# Side-chain edits in a nanobody modelled against a four-helix bundle

An aspartate stood out among the largely nonpolar side chains of the binding site on the target, a four-helix bundle protein from Flavobacteriales.

Target sequence: MASQIFRSGTSIGSNVAEAQNAESKKDFIHKFKIAAKEADELQYWLKLCEQSQHYPTPDKLINDDLKSIIKIMSKIISSSKQG

Starting nanobody sequence: EVQLVESGGGVVQPGGSLRLSCAASGFIFAIYQMYWYRQAAGIERELIASITTNGRTTYVDSVKGRFTISRDNSENTMYLQMNSLRAEDTGLYYCASIFGLLAYVGSEKYHYWGQGTLVTVSS

Co-folded model of the target and the binder:
């Protein structure tokens, strides 16, 4: 559980950092969507773990933080398209 | 380039108040967890307060009830309101940040750090 969150968190964080260094708004949106997609995939994986008797149940605090991050990333992507 | 710039430090009398600010740039502030650390002379840097992306706060016992961490994502700024200051609160105060999901790894290695602002509590 912790090692998967570490691997996913570092991958998402790396893609967020790459988007932050984007040279255009269009490039930012593209790179940031990759990070957001990975965050959505992690959320789905954590949900599967909650429903499976073969994996530990994810920490509620991690789920709450991930939900918040996804919501914020969605707002950023939407705002970037409007502007 | 990531920058965290602390301000608001100074000299105050015991029982006084200060408000510290940490201005952030070069990263998407809203998805980063933020921290205040302090370091007294000759002592290891100590975490004193944290605030998550959704506003959940934590404090060490020595500052609970006296210090309040907050953030303003629209201004890319974190704050520390320090009330009822004591001599033992003297030190260099740093802000730090980490991508919110990496906060669960428990390593300062991935933190971005400010340069610090000095707080001196003296009679």
């Amino acid at each position: 559980m912790a090692s998967q969150i570490f691997r996913s968190g570092t991958s998402i964080g790396s893609n967020v950092a790459e988007a932050q260094n984007a040279e255009s708004k269009k490039d930012f949106i593209h790179k940031f969507k990759i990070a957001a997609k990975e965050a959505d995939e992690l959320q789905y994986w954590l949900k599967l773990c909650e429903q499976s008797q073969h994996y530990p149940t994810p920490d509620k605090l991690i789920n709450d933080d991930l939900k918040s991050i996804i919501k914020i990333m969605s707002k950023i992507i939407s705002s970037s398209k409007q502007g | 380039e990531v920058q965290l710039v602390e301000s608001g430090g100074g000299v105050v009398q015991p029982g006084g108040s200060l408000r510290l600010s940490c201005a952030a740039s070069g990263f998407i502030f809203a998805i980063y967890q933020m921290y205040w650390y302090r370091q007294a002379a000759g002592i290891e840097r100590e975490l004193i307060a944290s605030i998550t992306t959704n506003g959940r706060t934590t404090y060490v016992d020595s500052v609970k009830g006296r210090f309040t961490i907050s953030r303003d994502n629209s201004e890319n700024t974190m704050y520390l309101q320090m009330n009822s200051l004591r001599a033992e609160d003297t030190g260099l105060y740093y802000c730090a940040s980490i991508f919110g999901l990496l906060a669960y790894v428990g390593s300062e290695k991935y933190h971005y750090w400010g340069q610090g602002t000095l707080v001196t509590v003296s009679s």

Residues were numbered sequentially along each chain. In the starting model, the binder's CDR1 loop lay against target Val16, Gln20, Phe28, Phe32, Ile69 and Ile72. CDR2 met the target helix bearing that aspartate, Asp65, and CDR3 reached from this helix across to target Phe6.

All structures and effects on binding were computational predictions, and none was measured. Each design was built from and compared with the reference, the best design up to that point.

## Phenylalanine 99 to tyrosine

With the starting design as the baseline, phenylalanine 99 to tyrosine lowered predicted affinity. In CDR3, Phe99 had rested against target Ile12 and Gly13. The variant could not be placed reliably, so a poor fit of the added hydroxyl on this nonpolar surface was only an inference.

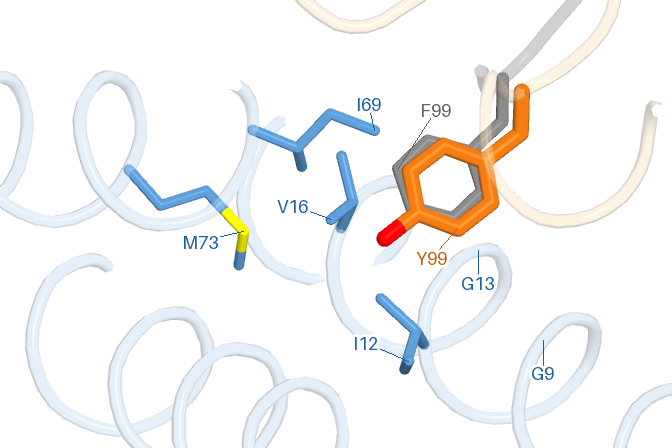
Phenylalanine 99 to tyrosine near target Ile12, Gly13 and Val16, with the old side chain gray, the new one orange and target residues blue. Throughout, dashed lines are the polar contacts of just the one model drawn; only those that persist from model to model count as bonds in the text.

## Arginine 56 to glycine and glycine 100 to asparagine

Together, arginine 56 to glycine and glycine 100 to asparagine amounted to a predicted setback. Arg56 in CDR2 had leaned on target Leu61, while Gly100 in CDR3 had grazed target Ile69. No dependable arrangement emerged, and the effects of the edits could not be separated.

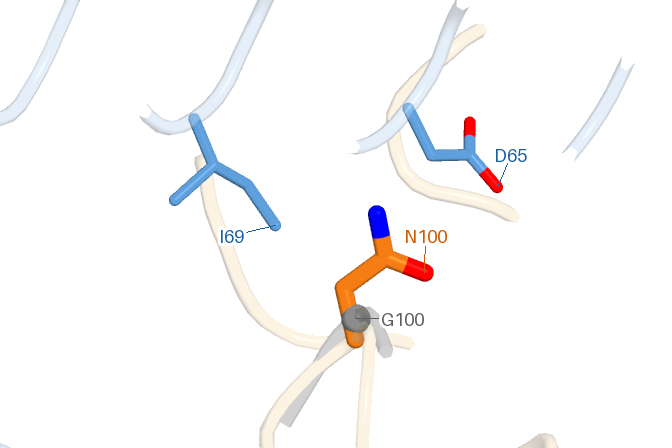
Glycine 100 to asparagine near target Asp65 and Ile69.

## Phenylalanine 99 to methionine

After phenylalanine 99 to methionine, computed affinity held. Met99 kept contact with target Ile12 but not Gly13. Elsewhere, binder Tyr32 and Gln33 gained hydrogen bonds to target Gln20 and Asp65, respectively, and binder Ile31 left target Ile69. A flexible nonpolar chain apparently could stand in for the ring.

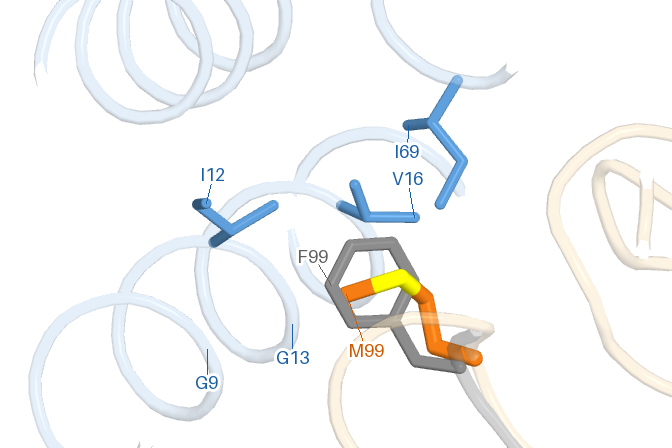
Phenylalanine 99 to methionine beside target Ile12 and Gly13.

## Isoleucine 31 to valine

According to the prediction, the isoleucine 31 to valine variant bound about as well as the reference. Ile31 in CDR1 had touched target Val16, Ile69 and Ile72, whereas the shorter valine reached only Ile72. The contacts did not explain why this loss was tolerated.

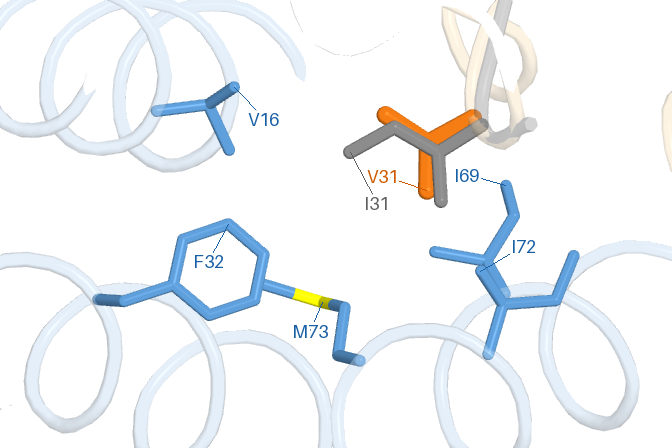
Isoleucine 31 to valine among target Val16, Ile69 and Ile72.

## Phenylalanine 99 to alanine

The computed binding outlook for phenylalanine 99 to alanine was negative, and the binder's placement became uncertain. Unlike methionine, a lone methyl group was probably too small to replace the ring that had covered target Ile12 and Gly13.

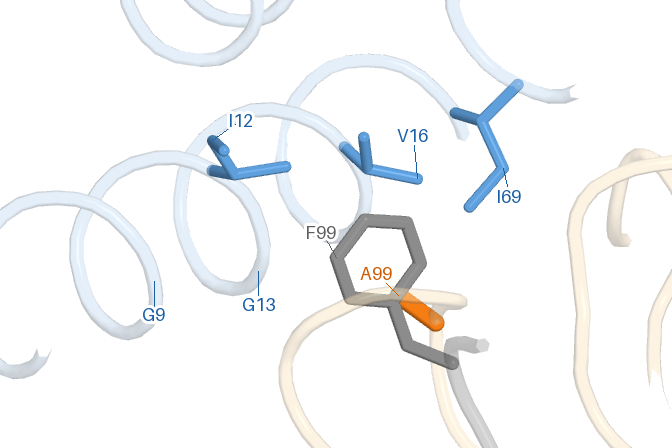
Phenylalanine 99 to alanine opposite target Ile12 and Gly13.

## Tyrosine 32 to serine

The binder bearing tyrosine 32 to serine was predicted to engage the target about as tightly as the reference. Tyr32 in CDR1 had only brushed target Val16 and Gln20, so perhaps little was lost when serine made no lasting contact. Binder Ile28 traded target Phe28 for Ile76, and binder Thr53 lost its hydrogen bond to target Ser68.

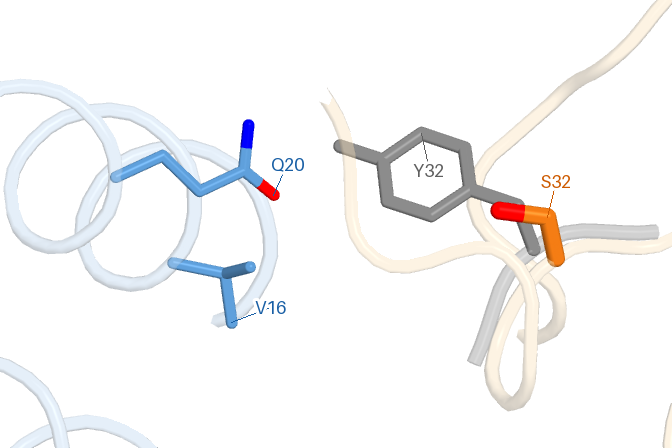
Tyrosine 32 to serine near target Val16 and Gln20.

## Glycine 26 to asparagine

Glycine 26 to asparagine kept predicted affinity near baseline. This CDR1 glycine had sat at the fringe of target Gln20, and asparagine found no steady partner. Binder Tyr32 gained a hydrogen bond to target Gln20 and binder Phe99 reached target Val16, without evident benefit.

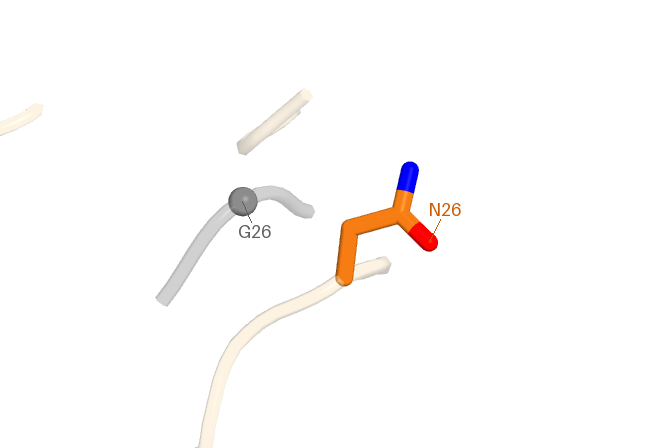
Glycine 26 to asparagine, with no target residue close enough to be drawn.

## Phenylalanine 27 to leucine

Phenylalanine 27 to leucine was a predicted improvement, and this design replaced the start as the reference. Both side chains merely skimmed target Gln20, suggesting an indirect effect, perhaps on how CDR1 sat. Binder Tyr32 gained a hydrogen bond to target Gln20, binder Phe99 added target Val16 and Ile69, and binder Thr53 lost its bond to target Ser68. Some of these gains had also accompanied the neutral edit at position 26, so they offered an incomplete explanation.

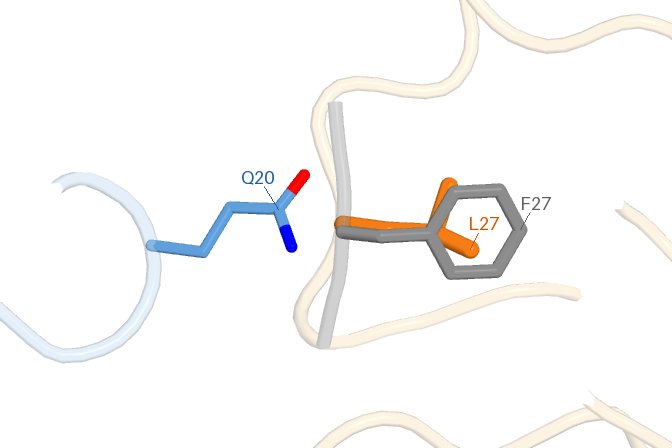
Phenylalanine 27 to leucine near target Gln20.

## Alanine 30 to leucine and arginine 56 to histidine

With alanine 30 to leucine and arginine 56 to histidine, computed affinity decreased. Leu30 in CDR1 touched target Ile72, as alanine had. In this reference, Arg56 lay against target Leu61 and formed a salt bridge with target Asp65; the shorter, mostly uncharged histidine did neither. Binder Tyr104 lost its hydrogen bond to the target Leu61 backbone, while binder Leu101 gained target Ile12. Losing arginine was a plausible cause, though this design did not isolate it.

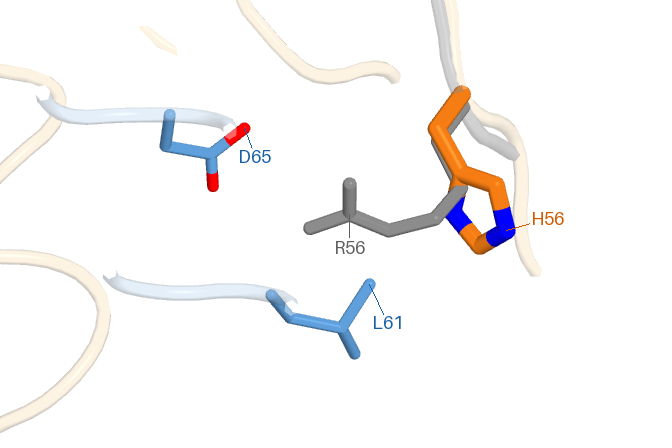
Arginine 56 to histidine near target Leu61 and Asp65.

## Leucine 101 to tyrosine

The leucine 101 to tyrosine variant was predicted to bind worse than the reference. Leu101 in CDR3 had nestled against target Leu66 and Ile69. A larger, rigid ring with a polar tip may not have fitted there, although no trustworthy placement was available to confirm this.

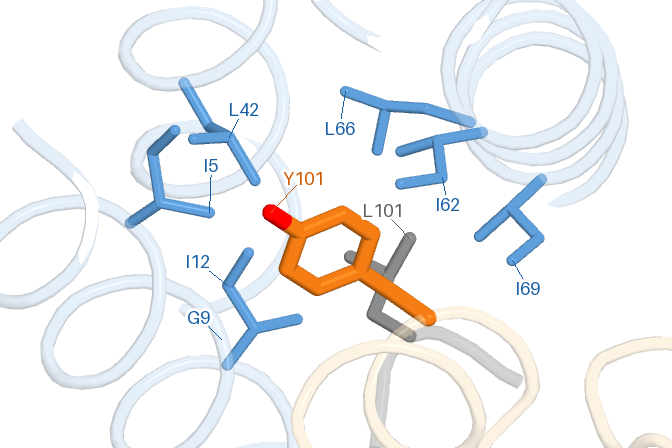
Leucine 101 to tyrosine among target Ile12, Leu66 and Ile69.

## Phenylalanine 99 to leucine

For phenylalanine 99 to leucine, the modelled binding outlook was neutral. The ring had spanned target Ile12, Gly13, Val16 and Ile69, of which leucine retained Ile12 and Val16. Nearby packing shifted: among other changes, binder Leu101 exchanged target Leu66 for Ile12 and Ala39. As with methionine, a sizeable nonpolar side chain seemed sufficient.

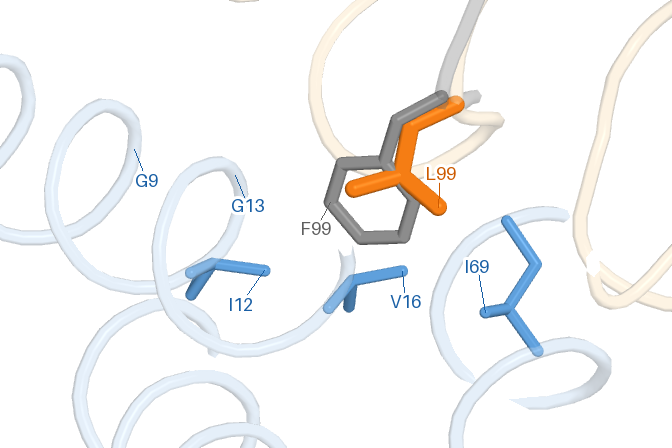
Phenylalanine 99 to leucine beside target Ile12, Val16 and Ile69.

## Tyrosine 32 to threonine

The binder carrying tyrosine 32 to threonine was expected to engage the target less tightly than the reference. Tyr32 now pressed against target Val16 and Gln20 and hydrogen-bonded to the latter, whereas threonine made no persistent contact. Serine had been tolerated when the tyrosine was hardly engaged, so the cost of a short side chain probably depended on the surrounding loop.

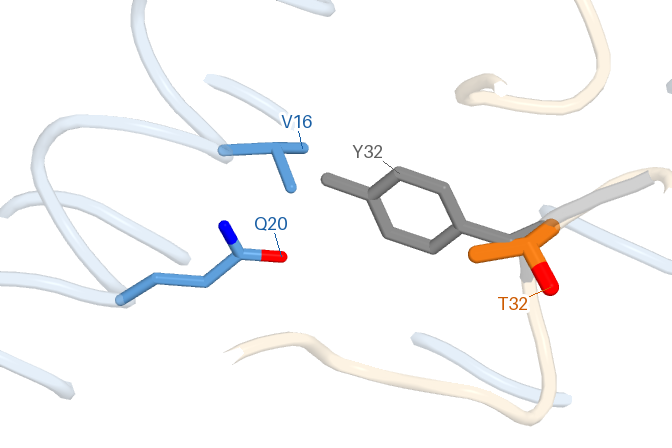
Tyrosine 32 to threonine near target Val16 and Gln20.

## Asparagine 54 to serine

Relative to the reference, asparagine 54 to serine left predicted affinity about level. Asn54 in CDR2 had lightly touched target Asp64, Asp65 and Ser68, and serine formed a hydrogen bond to Asp65. Such a bond may have added little because it replaced bonds to water.

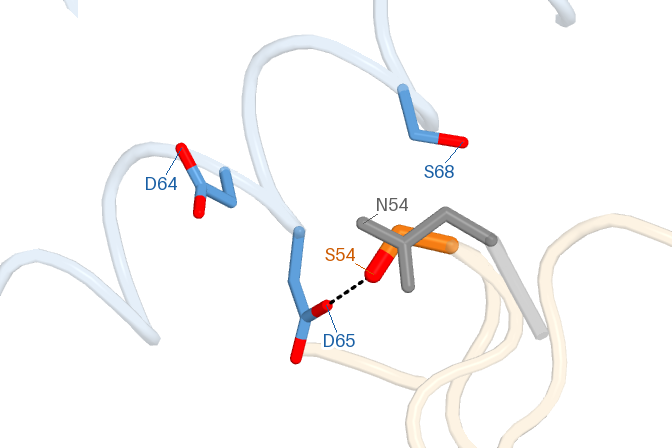
Asparagine 54 to serine near target Asp64, Asp65 and Ser68.

## Isoleucine 31 to leucine

Isoleucine 31 to leucine gave a computed improvement and was carried forward with Leu27. Leucine preserved the contacts with target Val16, Phe32, Ile69 and Ile72 and also reached Met73. Moving the branch point farther from the backbone probably suited this hydrophobic pocket. Binder Thr53 also regained its hydrogen bond to target Ser68, while binder Phe99 lost target Ile69.

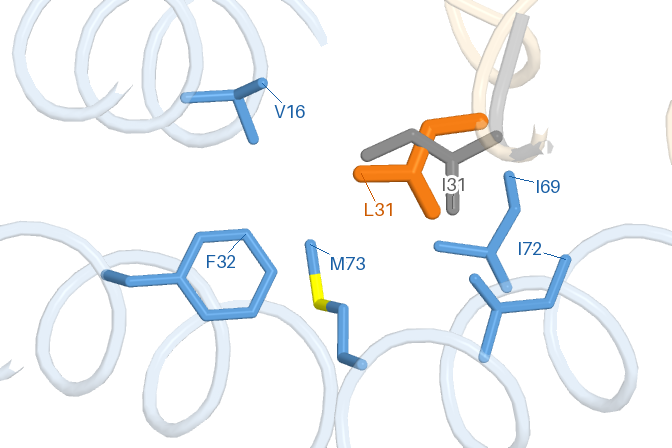
Isoleucine 31 to leucine among target Val16, Phe32, Ile69, Ile72 and Met73.

## Asparagine 54 to lysine

Following asparagine 54 to lysine, predicted affinity held. The asparagine's hydrogen bond to target Asp65 gave way to a salt bridge with target Asp64 and contact with target Ser68, which lost its bond to binder Thr53. These exchanges may have roughly cancelled.

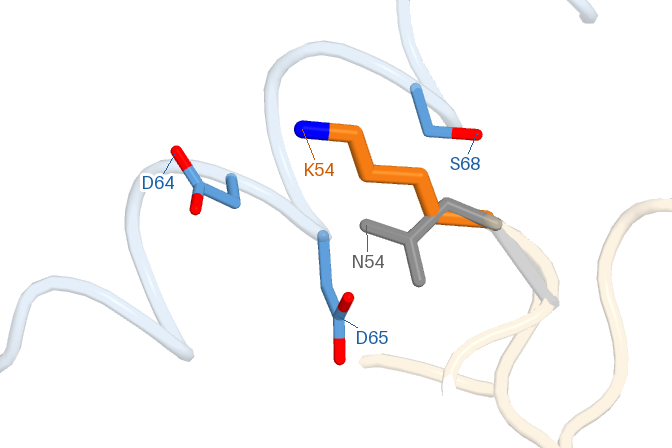
Asparagine 54 to lysine beside target Asp64, Asp65 and Ser68.

## Valine 105 to tryptophan

In the prediction, the valine 105 to tryptophan variant bound much like the reference. Val105 in CDR3 had touched target Phe6, and tryptophan extended to Ile5 as well. Binder Asn54 also settled against target Ser68. Extra bulk at this end of the site seemed to be accommodated without advantage.

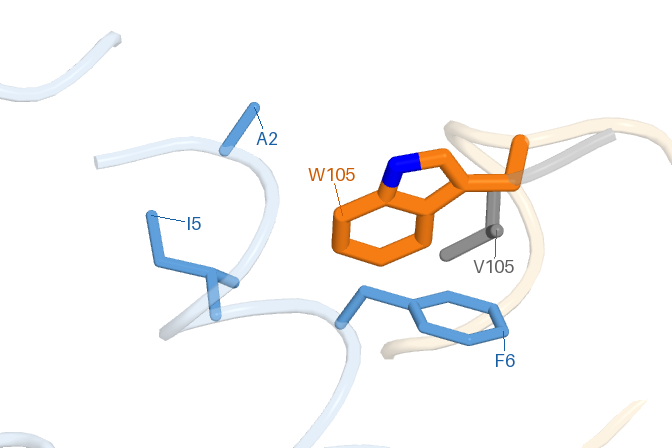
Valine 105 to tryptophan beside target Ala2, Ile5 and Phe6.

## Threonine 53 to methionine and leucine 101 to threonine

The predicted binding outlook for threonine 53 to methionine with leucine 101 to threonine was negative. In CDR2, Met53 replaced a hydrogen bond to target Ser68 with packing against target Asp65 and Ile69. Thr101 gave up target Leu66 and Ile69 and bonded to the backbone of target Gly9. Binder Gln33 and Asn54 gained hydrogen bonds, while binder Tyr104 lost its bond to target Leu61. Reduced hydrophobic packing at position 101 may have mattered, but neither edit was tested alone.

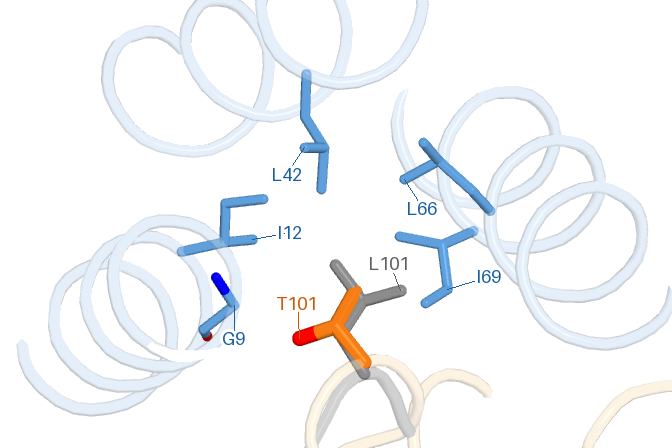
Leucine 101 to threonine among target Gly9, Leu66 and Ile69.

## Arginine 56 to tryptophan

The binder with arginine 56 to tryptophan was modelled as engaging the target less tightly than the reference. Tryptophan kept neither the packing against target Leu61 nor the salt bridge to target Asp65. Binder Tyr104 again lost its bond to the target backbone, although binder Val105 gained target Ala2. This single edit supported the inference that a long, positively charged side chain suited the position.

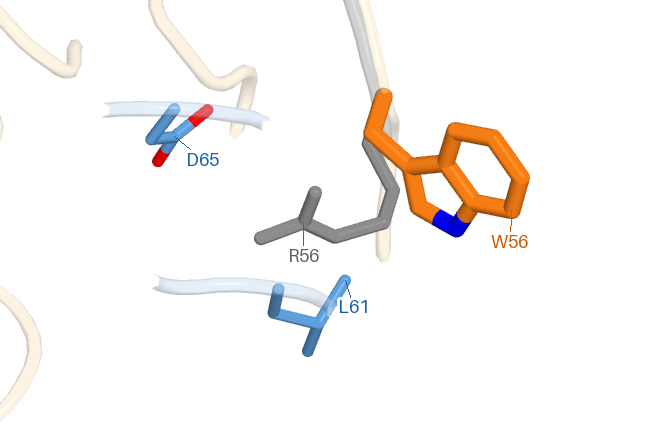
Arginine 56 to tryptophan near target Leu61 and Asp65.

## Threonine 52 to serine and threonine 53 to valine

Against the reference, threonine 52 to serine with threonine 53 to valine raised predicted affinity, and both edits were kept. Position 52 in CDR2 remained in marginal contact with target Asp65. Val53, shaped like threonine but lacking its hydroxyl, exchanged the hydrogen bond to target Ser68 for packing against target Ile69. Binder Asn54 took up a bond to that serine, and binder Leu101 gained target Ile12. Polar and nonpolar partners may thus have been better matched, but neither edit could be credited alone.

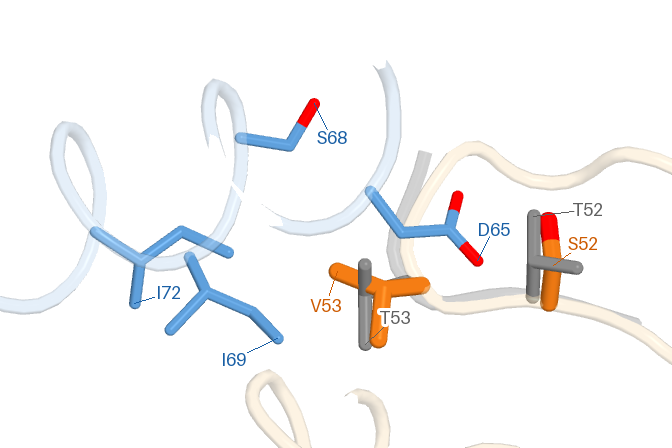
Threonine 52 to serine and threonine 53 to valine near target Asp65, Ser68 and Ile69.

## The resulting design and the target's preferences

The best design combined phenylalanine 27 to leucine, isoleucine 31 to leucine, threonine 52 to serine and threonine 53 to valine. It ranked far above the start in predicted binding, with moderate confidence in its modelled interface.

Final nanobody sequence: EVQLVESGGGVVQPGGSLRLSCAASGLIFALYQMYWYRQAAGIERELIASISVNGRTTYVDSVKGRFTISRDNSENTMYLQMNSLRAEDTGLYYCASIFGLLAYVGSEKYHYWGQGTLVTVSS

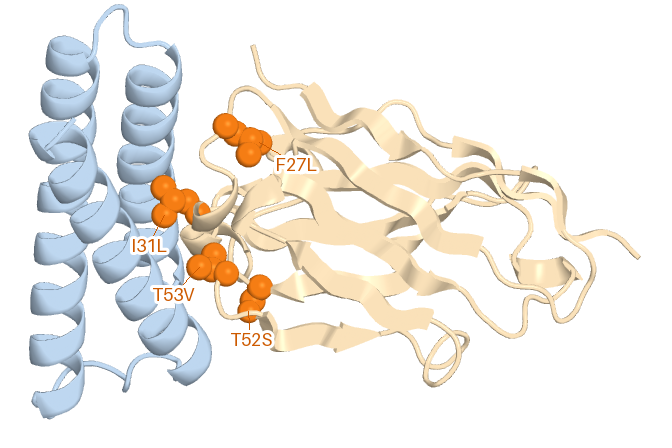
The whole final complex, with the target pale blue, the binder pale orange and side chains that differ from the start as orange spheres.

The predictions favored a binder that covered the target's hydrophobic helical surface with well-fitted nonpolar side chains. Leucine was preferred at binder position 31, reaching target Met73, and at 101, against target Leu66 and Ile69. Position 99 accepted phenylalanine, methionine or leucine over target Ile12. Binder Leu27 was favored despite little direct contact, as was Val53 together with Ser52.

Among polar contacts, the predictions favored binder Arg56 paired with target Asp65, and binder Tyr32 once it bonded to target Gln20. Binder Ile28, Leu102, Tyr104 and Tyr110 also carried the interface but were never varied. Positions 54 and 105 tolerated the alternatives tried without a predicted gain.

The changes to avoid in the binder, by these predictions, were alanine or tyrosine at 99, tyrosine at 101, loss of arginine at 56 and shortening of an engaged Tyr32.